# Nanobody design against a DUF4384 domain-containing protein

The target was a DUF4384 domain-containing protein from a Pseudobdellovibrionaceae bacterium.

Target sequence: MIRNLTLAMMLTLGLSANASVLTDIGTQVAKQTVLSQVEATGLNFKKGDSANYSLNMSIIQGSMVMSVYDIVADGVWIHQDVDMSFAGKQKMEILIDPNTGETKKLIVNGKEEKIPEQGDIEVIETKEESIRVPAGTFTCLYIKAKTKDGEAQQWVNLKDIPVFGMVKSIMQSQFGPVTIELTSFKKQ

Starting nanobody, numbered sequentially along the chain: QVQLQESGGGLVQAGGSLRLSCAASGRTSSLILMGWFRQAPGKEREFVTAIAPASGRTNYADSVKGRFTISRDNAKNTAYLQMNSLKPEDTAVYYCAGAVLGPYLSKGLEQYWGQGTQVTVSS

The predicted pose of the binder on its target:
């Protein structure tokens, strides 16, 4: 975490950085987190790491667990398990190249799927701020961006929060905002 | 990939009823919300109603509350819009809409639209 933690701290000061963080908050948060953690420490994914979230979207609520399921020669298997109360479940299995942050394989509800293309993203604002979520109070990198689907906001803490470091996310949809907040986590 | 196909539009007299259907195909188990929007000539598309298919929870625009009912048949992956007590101002193209939680939560929802079905309410 030494080399890329220093780079991440320079990014929070608003200095120019690799455009991958600034151009696609969704896919790039996952890619950038993996790349930064690997380059800084060479080992930030640990089997059994997990982060639990509440999901709130329009008229439904749910939960999500993101976990490091396995580390193998081909990469790191991340599981994303979503349970939308009364709206169904989704299990996603994502194979990530820890050296590049790229998604190598995507399995949704047991079926391999085409990896979505990266969309255009315009970063509007970044800042450091502390926020409170059910899991506690964290100092985060805040990112606001414009996407093809509207404005998105993220609060990220790569130092303390495992998997991808997400503390909170707000994104827009045709049915209203989607809010995701960290409720608990486990570091191995 | 989700495909949405509307049916059931047409011409009806004021005070009458119509039932619209929206059949979903493809990765329908990933749909977390379905709903209806409408667009009258010269106006912006507006929200009409939504349903969460698994729970049956619903939401309605004030202009249609008490007159329209959304429902679903999960075995057929189909949402229905029962429109009663129709008024000329209900005349619009009605679009089925659906949302899927994407592979990375920070990318937002994947949003799907049908091609629309015309509803015309005559005096």
């Amino acid at each position: 975490m030494i080399r890329n933690l220093t780079l991440a701290m320079m990014l929070t000061l608003g200095l120019s950085a690799n455009a991958s963080v600034l151009t696609d908050i969704g896919t790039q948060v996952a890619k950038q987190t993996v790349l930064s953690q690997v380059e800084a420490t060479g080992l930030n994914f640990k089997k059994g790491d997990s982060a639990n979230y509440s999901l709130n979207m329009s008229i439904i609520q749910g939960s999500m667990v993101m976990s490091v399921y396995d580390i193998v020669a081909d990469g790191v298997w991340i599981h994303q398990d979503v349970d939308m109360s009364f709206a169904g479940k989704q299990k996603m299995e994502i194979l990530i190249d820890p050296n590049t942050g790229e998604t190598k394989k995507l399995i949704v509800n047991g079926k391999e799927e085409k990896i979505p293309e990266q969309g255009d993203i315009e970063v509007i604002e970044t800042k450091e701020e502390s926020i409170r979520v059910p899991a506690g109070t964290f100092t985060c990198l805040y990112i606001k961006a414009k996407t093809k689907d509207g404005e998105a906001q993220q609060w990220v803490n790569l130092k303390d929060i495992p998997v991808f470091g997400m503390v909170k996310s707000i994104m827009q949809s045709q049915f209203g905002p989607v809010t995701i907040e960290l409720t608990s986590f486990k570091k191995q | 990939q989700v495909q949405l196909q509307e049916s059931g539009g047409g011409l009806v007299q004021a005070g009458g009823s119509l039932r619209l259907s929206c059949a979903a195909s493809g990765r329908t188990s990933s749909l977390i919300l379905m709903g209806w929007f409408r667009q009258a000539p010269g106006k912006e598309r507006e929200f009409v109603t939504a349903i969460a298919p698994a729970s049956g929870r619903t939401n309605y625009a004030d202009s249609v509350k008490g007159r329209f009912t959304i429902s679903r048949d999960n075995a057929k992956n189909t949402a229905y819009l029962q429109m009663n007590s129709l008024k000329p101002e209900d005349t619009a193209v009605y679009y089925c809409a659906g949302a899927v939680l994407g592979p990375y939560l920070s990318k937002g929802l994947e949003q799907y639209w049908g091609q629309g079905t015309q509803v015309t309410v005559s005096s």

All structures and binding outcomes here were computed, and experiments might show something different.

## The surface around target Gln174 and Phe175

Trial 1 made the change L33G in CDR1, where the binder's Leu33 rested against target Ile59, Ile60 and Phe175. The mutant was predicted to bind less avidly than the starting design. It could not be placed reliably on the target, but glycine probably left a gap among those hydrophobic side chains. Leu33 stayed.

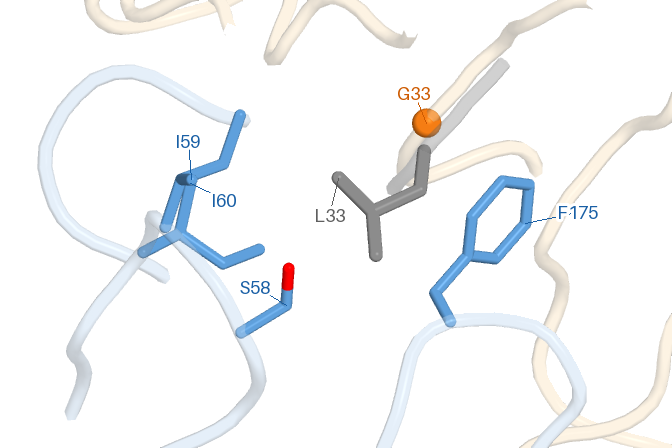
L33G is shown on the earlier design's pose, with the old side chain gray, the new residue orange, and target Ser58, Ile59, Ile60 and Phe175 blue. Only one of the repeated predictions is pictured each time, with dashes for its possible hydrogen bonds; some don't hold up in repeat predictions, and the text doesn't count them.

Trial 2 tested A97Q at the base of CDR3, where Ala97 only grazed target Gln174 and Phe175. Adding it was expected to make binding weaker. The variant's binding position was uncertain, so it is only a guess that the longer, polar glutamine found too little room. Ala97 stayed.

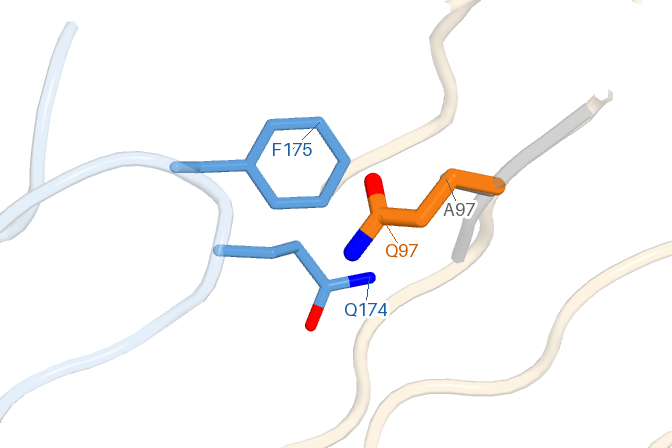
A97Q is laid onto the earlier design's pose beside target Gln174 and Phe175.

Trial 3 tested Q111Y in CDR3, where Gln111 lay against target Ser173 and Gln174. In the prediction, Q111Y improved binding. Tyr111 contacted target Gln174 and Phe175 and formed a hydrogen bond to the Gln174 backbone. An aromatic ring with a polar tip plausibly suited this mixed surface. The binder also shifted, bringing its Ile32 onto target Ala87 and its Ala52 onto target Ile59, while giving up contacts that included Arg27 against target Glu113. The Q111Y variant became the best design so far.

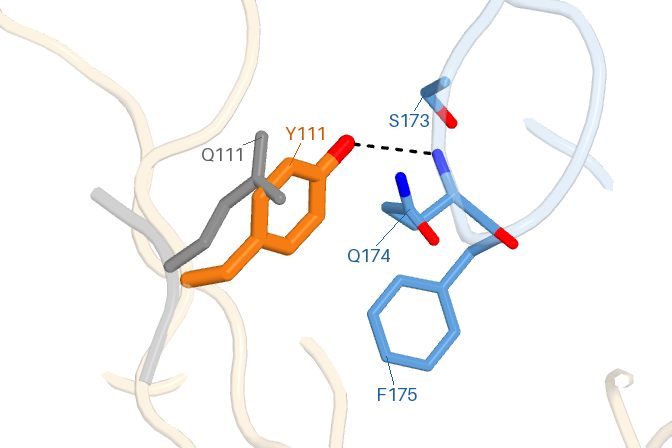
Q111Y is shown near target Ser173, Gln174 and Phe175, with the old binder laid onto the new pose.

## The stretch from target Met57 to Ile60

Trial 4 combined A50G+S106D+L109F. In CDR2, Ala50 touched target Phe175; in CDR3, Ser106 brushed target Gly14 and Leu109 sat against target Met57. Relative to the best design so far, the combination made a poorer predicted binder. Gly50 lost the Phe175 contact, Asp106 only skimmed target Pro116, and Phe109 remained on Met57. The pose moved, separating binder Leu101, Tyr104 and Leu105 from target Val82, Pro116 and Met64, respectively. That lost packing may explain the result, but no single change could be blamed, and none was kept.

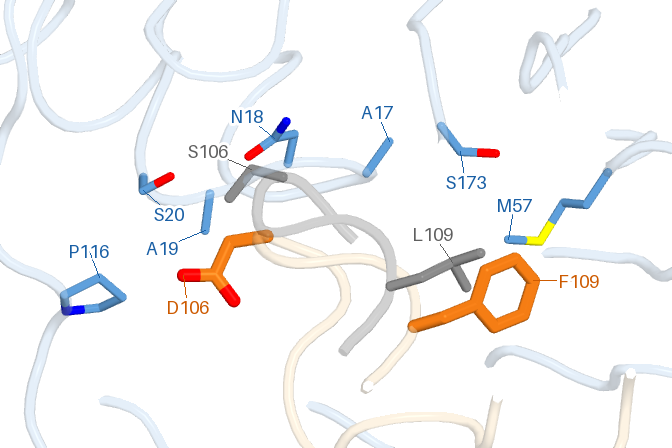
S106D and L109F are shown with target residues including Met57, Pro116 and Ser173.

Trial 5 made the change I32A in CDR1, where Ile32 contacted target Ile60 and Ala87. The mutation severely compromised predicted affinity. No dependable pose emerged, though alanine was probably too short to cover the same hydrophobic patch. Ile32 was retained.

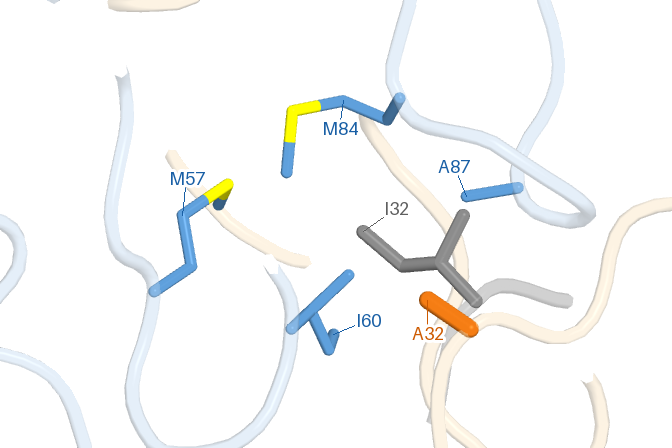
I32A is shown with target Met57, Ile60, Met84 and Ala87.

Trial 6 tested N59W in CDR2. Binder Asn59 formed a hydrogen bond to target Ser58 and leaned on target Ile59. Compared with the best design so far, N59W produced much looser computed binding and was dropped. The variant's placement was unresolved. The large indole may have both crowded the target loop and sacrificed the hydrogen bond.

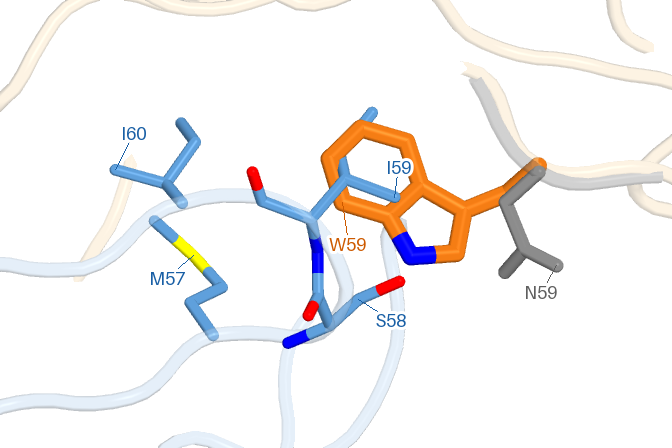
N59W is laid onto the earlier design's pose beside target Met57, Ser58, Ile59 and Ile60.

Trial 7 tested N59L, replacing the same asparagine beside target Ser58 and Ile59 with a nonpolar residue of similar size. This mutant was expected to bind less avidly than the best design so far. Leu59 made only glancing contact with those residues, and binder Leu105 came away from target Ile180. Neither replacement supplied asparagine's small amide, which suggests that the polar contact mattered and that tryptophan's bulk added a further cost. Asn59 stayed.

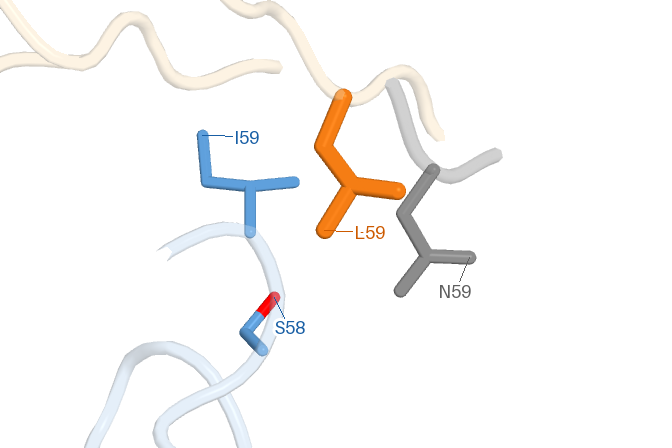
N59L is shown with target Ser58 and Ile59.

Trial 8 made the change L109I in CDR3, where Leu109 contacted target Met57. Adding it was predicted to make binding weaker, and it was not kept. The modelled complex was too uncertain to show why. Isoleucine matches leucine in size but branches closer to the backbone, so shape may have mattered here.

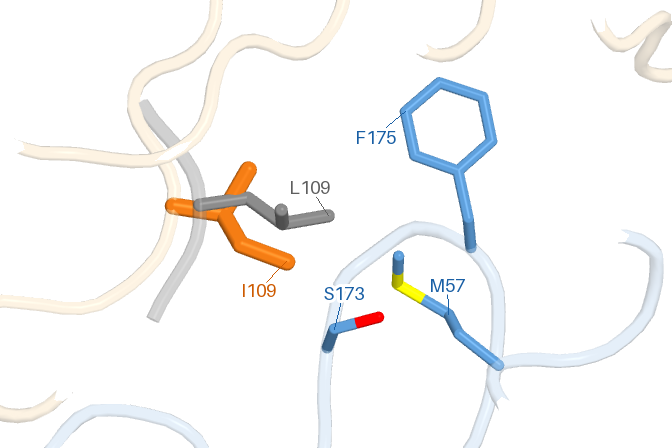
L109I is laid onto the earlier design's pose near target Met57, Ser173 and Phe175.

## CDR3, the target's strands and the Pro116 loop

Trial 9 combined R57A+L105M+G108P. Binder Arg57 in CDR2 lay against target Ile59. In CDR3, Leu105 contacted target Leu55, Met64 and Ile180, while Gly108 had no consistent partner. Together the changes greatly improved predicted binding.

Ala57 scarcely reached Ile59. Met105 kept Met64 and Ile180 and exchanged Leu55 for target Tyr53 and Met166, while Pro108 settled against target Met171 and Val178. In the shifted pose, binder Ile32 left target Ala87. Binder Arg27 gained a salt bridge to target Glu113, a hydrogen bond to the backbone of target Val108, and contact with target Lys111. Flexible methionine may have fitted the hydrophobic strands better, and proline may have stiffened the loop while adding contact, but their contributions were not isolated. All three changes joined Q111Y in the best design so far.

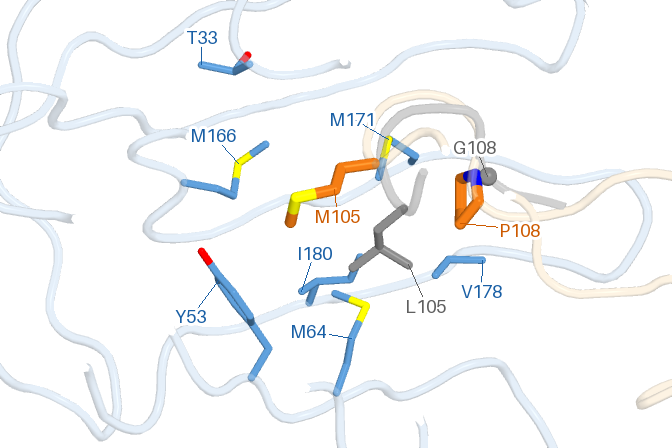
L105M and G108P are shown with target residues including Tyr53, Met64, Met166, Met171, Val178 and Ile180, with the old binder laid onto the new pose.

Trial 10 tested L109A. Binder Leu109 now contacted target Met57, Ser173 and Val178. Relative to the best design so far, L109A made a far poorer binder in the prediction. Ala109 only grazed Met57, and the pose shifted, restoring binder Ile32 to target Ala87 but undoing the new Arg27 interactions. Taken with the isoleucine result, this suggested that the site needed both the volume and the shape of leucine. Leu109 stayed.

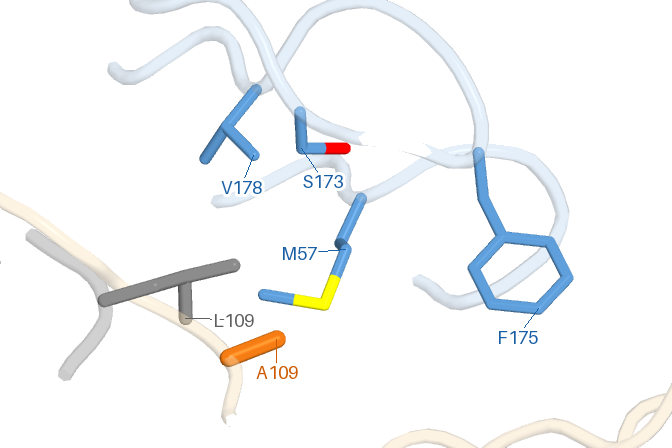
L109A is shown with target Met57, Ser173, Phe175 and Val178.

Trial 11 made the change E110V in CDR3, where Glu110 rested on target Pro116. The mutation was computed to compromise affinity sharply. Val110 found no stable contact, and binder Arg27 and Lys107 lost their hydrogen bonds to the target backbone at Val108 and Glu117, respectively. The short, branched valine probably could not reach Pro116 and may have disturbed the neighbouring loop. Glu110 was retained.

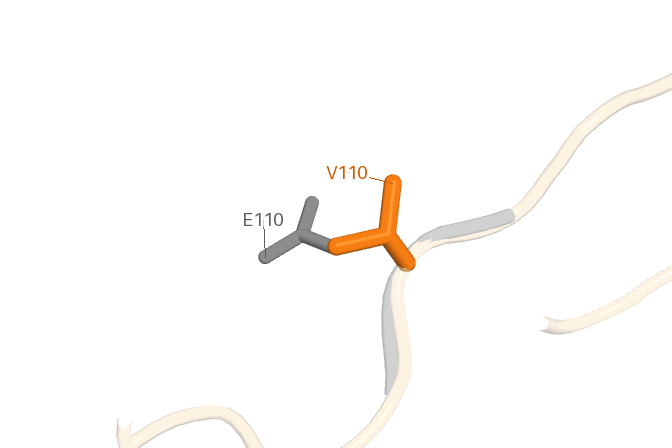
E110V is shown with the old binder laid onto the new pose and no target residue close enough to draw.

Trial 12 tested Y104W in CDR3. Tyr104 contacted target Pro116 and Gln118 and formed a hydrogen bond to the Pro116 backbone. Compared with the best design so far, Y104W produced looser predicted binding. Trp104 lay against target Leu106 and Pro116 without that hydrogen bond. The binder moved, gaining contacts with target Ala87 and Gln90 but losing those from Arg27 to target Val108, Lys111 and Glu113. The larger ring apparently did not make up for tyrosine's polar contact and fit, and Tyr104 stayed.

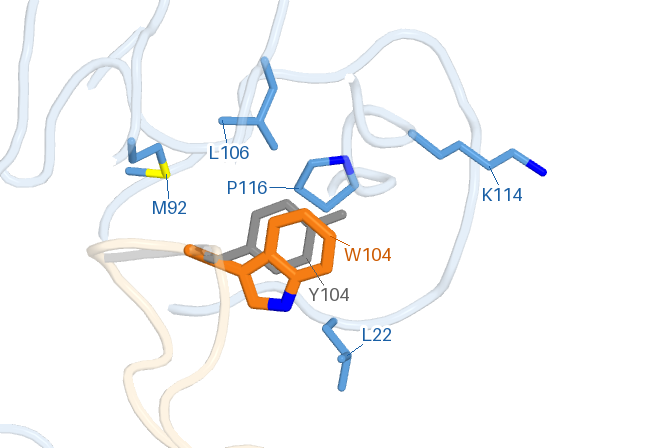
Y104W is shown near target Met92, Leu106, Lys114 and Pro116, with the old binder laid onto the new pose.

## Contacts across the three CDRs

Trial 13 made the change A52W in CDR2, where Ala52 sat against target Ile59 and Ile60. The mutant was predicted to bind far less avidly than the best design so far. Trp52 contacted target Ser58 and Ile60, and binder Ser55 gained a backbone hydrogen bond with target Phe86. However, binder Ile32 lost Ile60, and Leu33 lost both Ile59 and Ile60. The bulky ring probably wedged CDR1 away from this patch. Ala52 stayed.

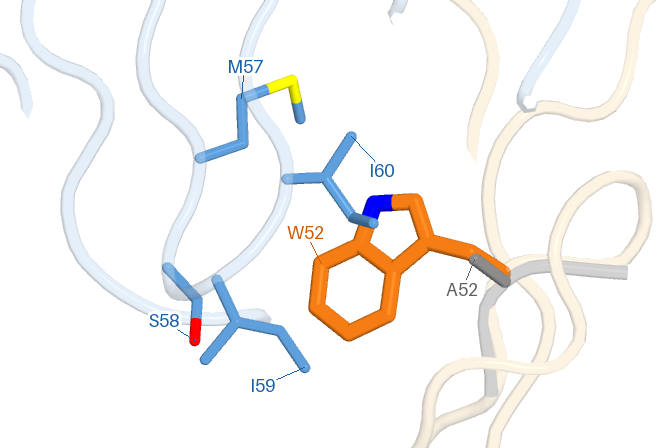
A52W is shown with target Met57, Ser58, Ile59 and Ile60.

Trial 14 combined A57R+Y104G+Y111Q. Binder Ala57 brushed target Ile59, and Tyr104 engaged target Pro116 and Gln118. Binder Tyr111 lay against target Gln174 and Phe175, with hydrogen bonds to target Asp149 and the Gln174 backbone. Adding these changes was expected to make binding much weaker.

Arg57 regained its packing against Ile59, but Gly104 only skimmed target Gln80 and Met92, and Gln111 kept just its packing against Gln174. The pose shifted, with gains at target Ala87 and Gln90 and the loss of binder Arg27's interactions. Removing both tyrosines was a plausible cause, consistent with trials 3 and 12, although this trial could not divide the cost among the changes. None was carried forward.

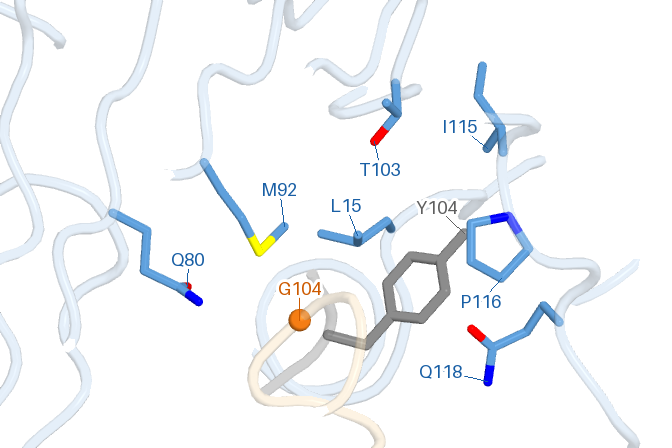
Y104G is shown with target residues including Gln80, Met92, Pro116 and Gln118.

Trial 15 combined L33F+M34I+L101R. In CDR1, Leu33 contacted target Ile59, Ile60 and Phe175, and Met34 lightly touched Phe175. In CDR3, Leu101 sat against target Met57, Val82 and Met84. The combination heavily compromised modelled affinity and was dropped. No trustworthy pose was available to explain it. A charged arginine in a hydrophobic patch and crowding by phenylalanine were both possible causes, but neither was tested alone.

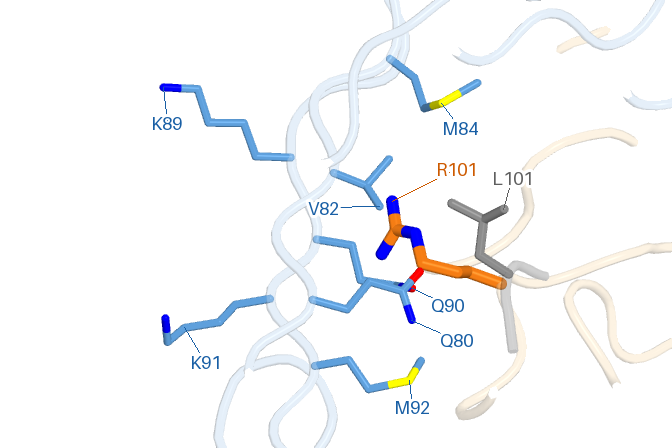
L101R is laid onto the earlier design's pose among target residues including Gln80, Val82, Met84 and Met92.

## The whole interface

The best design overall came from trial 9 and carried R57A+L105M+G108P+Q111Y. It was predicted to bind far better than the starting nanobody, and its interface was modelled with confidence.

Final sequence: QVQLQESGGGLVQAGGSLRLSCAASGRTSSLILMGWFRQAPGKEREFVTAIAPASGATNYADSVKGRFTISRDNAKNTAYLQMNSLKPEDTAVYYCAGAVLGPYMSKPLEYYWGQGTQVTVSS

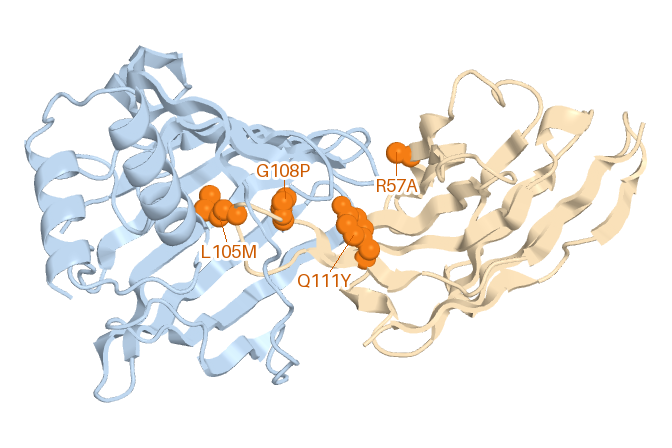
The final complex is shown with the target pale blue, the binder pale orange, and the side chains changed by R57A+L105M+G108P+Q111Y as orange spheres.

The predictions favored closely fitted hydrophobic side chains over the target's strands and around its Ile59, Ile60 and Phe175. Binder Ile32, Leu33 and Leu109 each had support from single changes, and Leu101 covered target Met57, Val82 and Met84. Met105 and Pro108 extended this coverage, though they were favored only as a set with Ala57.

Along the target's loops, the predictions favored side chains that combined packing with polar character. These were binder Tyr111 at target Gln174 and Phe175, binder Tyr104 and Glu110 at target Pro116, and binder Asn59 at target Ser58. The salt bridge from binder Arg27 to target Glu113 was present in the best design, but Arg27 itself was never varied.

The predictions disfavored trimming the hydrophobic residues at binder positions 32, 33 and 109, enlarging the alanines at 52 and 97, and replacing Asn59 or Glu110 with hydrophobic residues. Even L109I and Y104W lowered predicted binding, so exact shape and well-placed hydrogen bonds appeared to count for more than added bulk.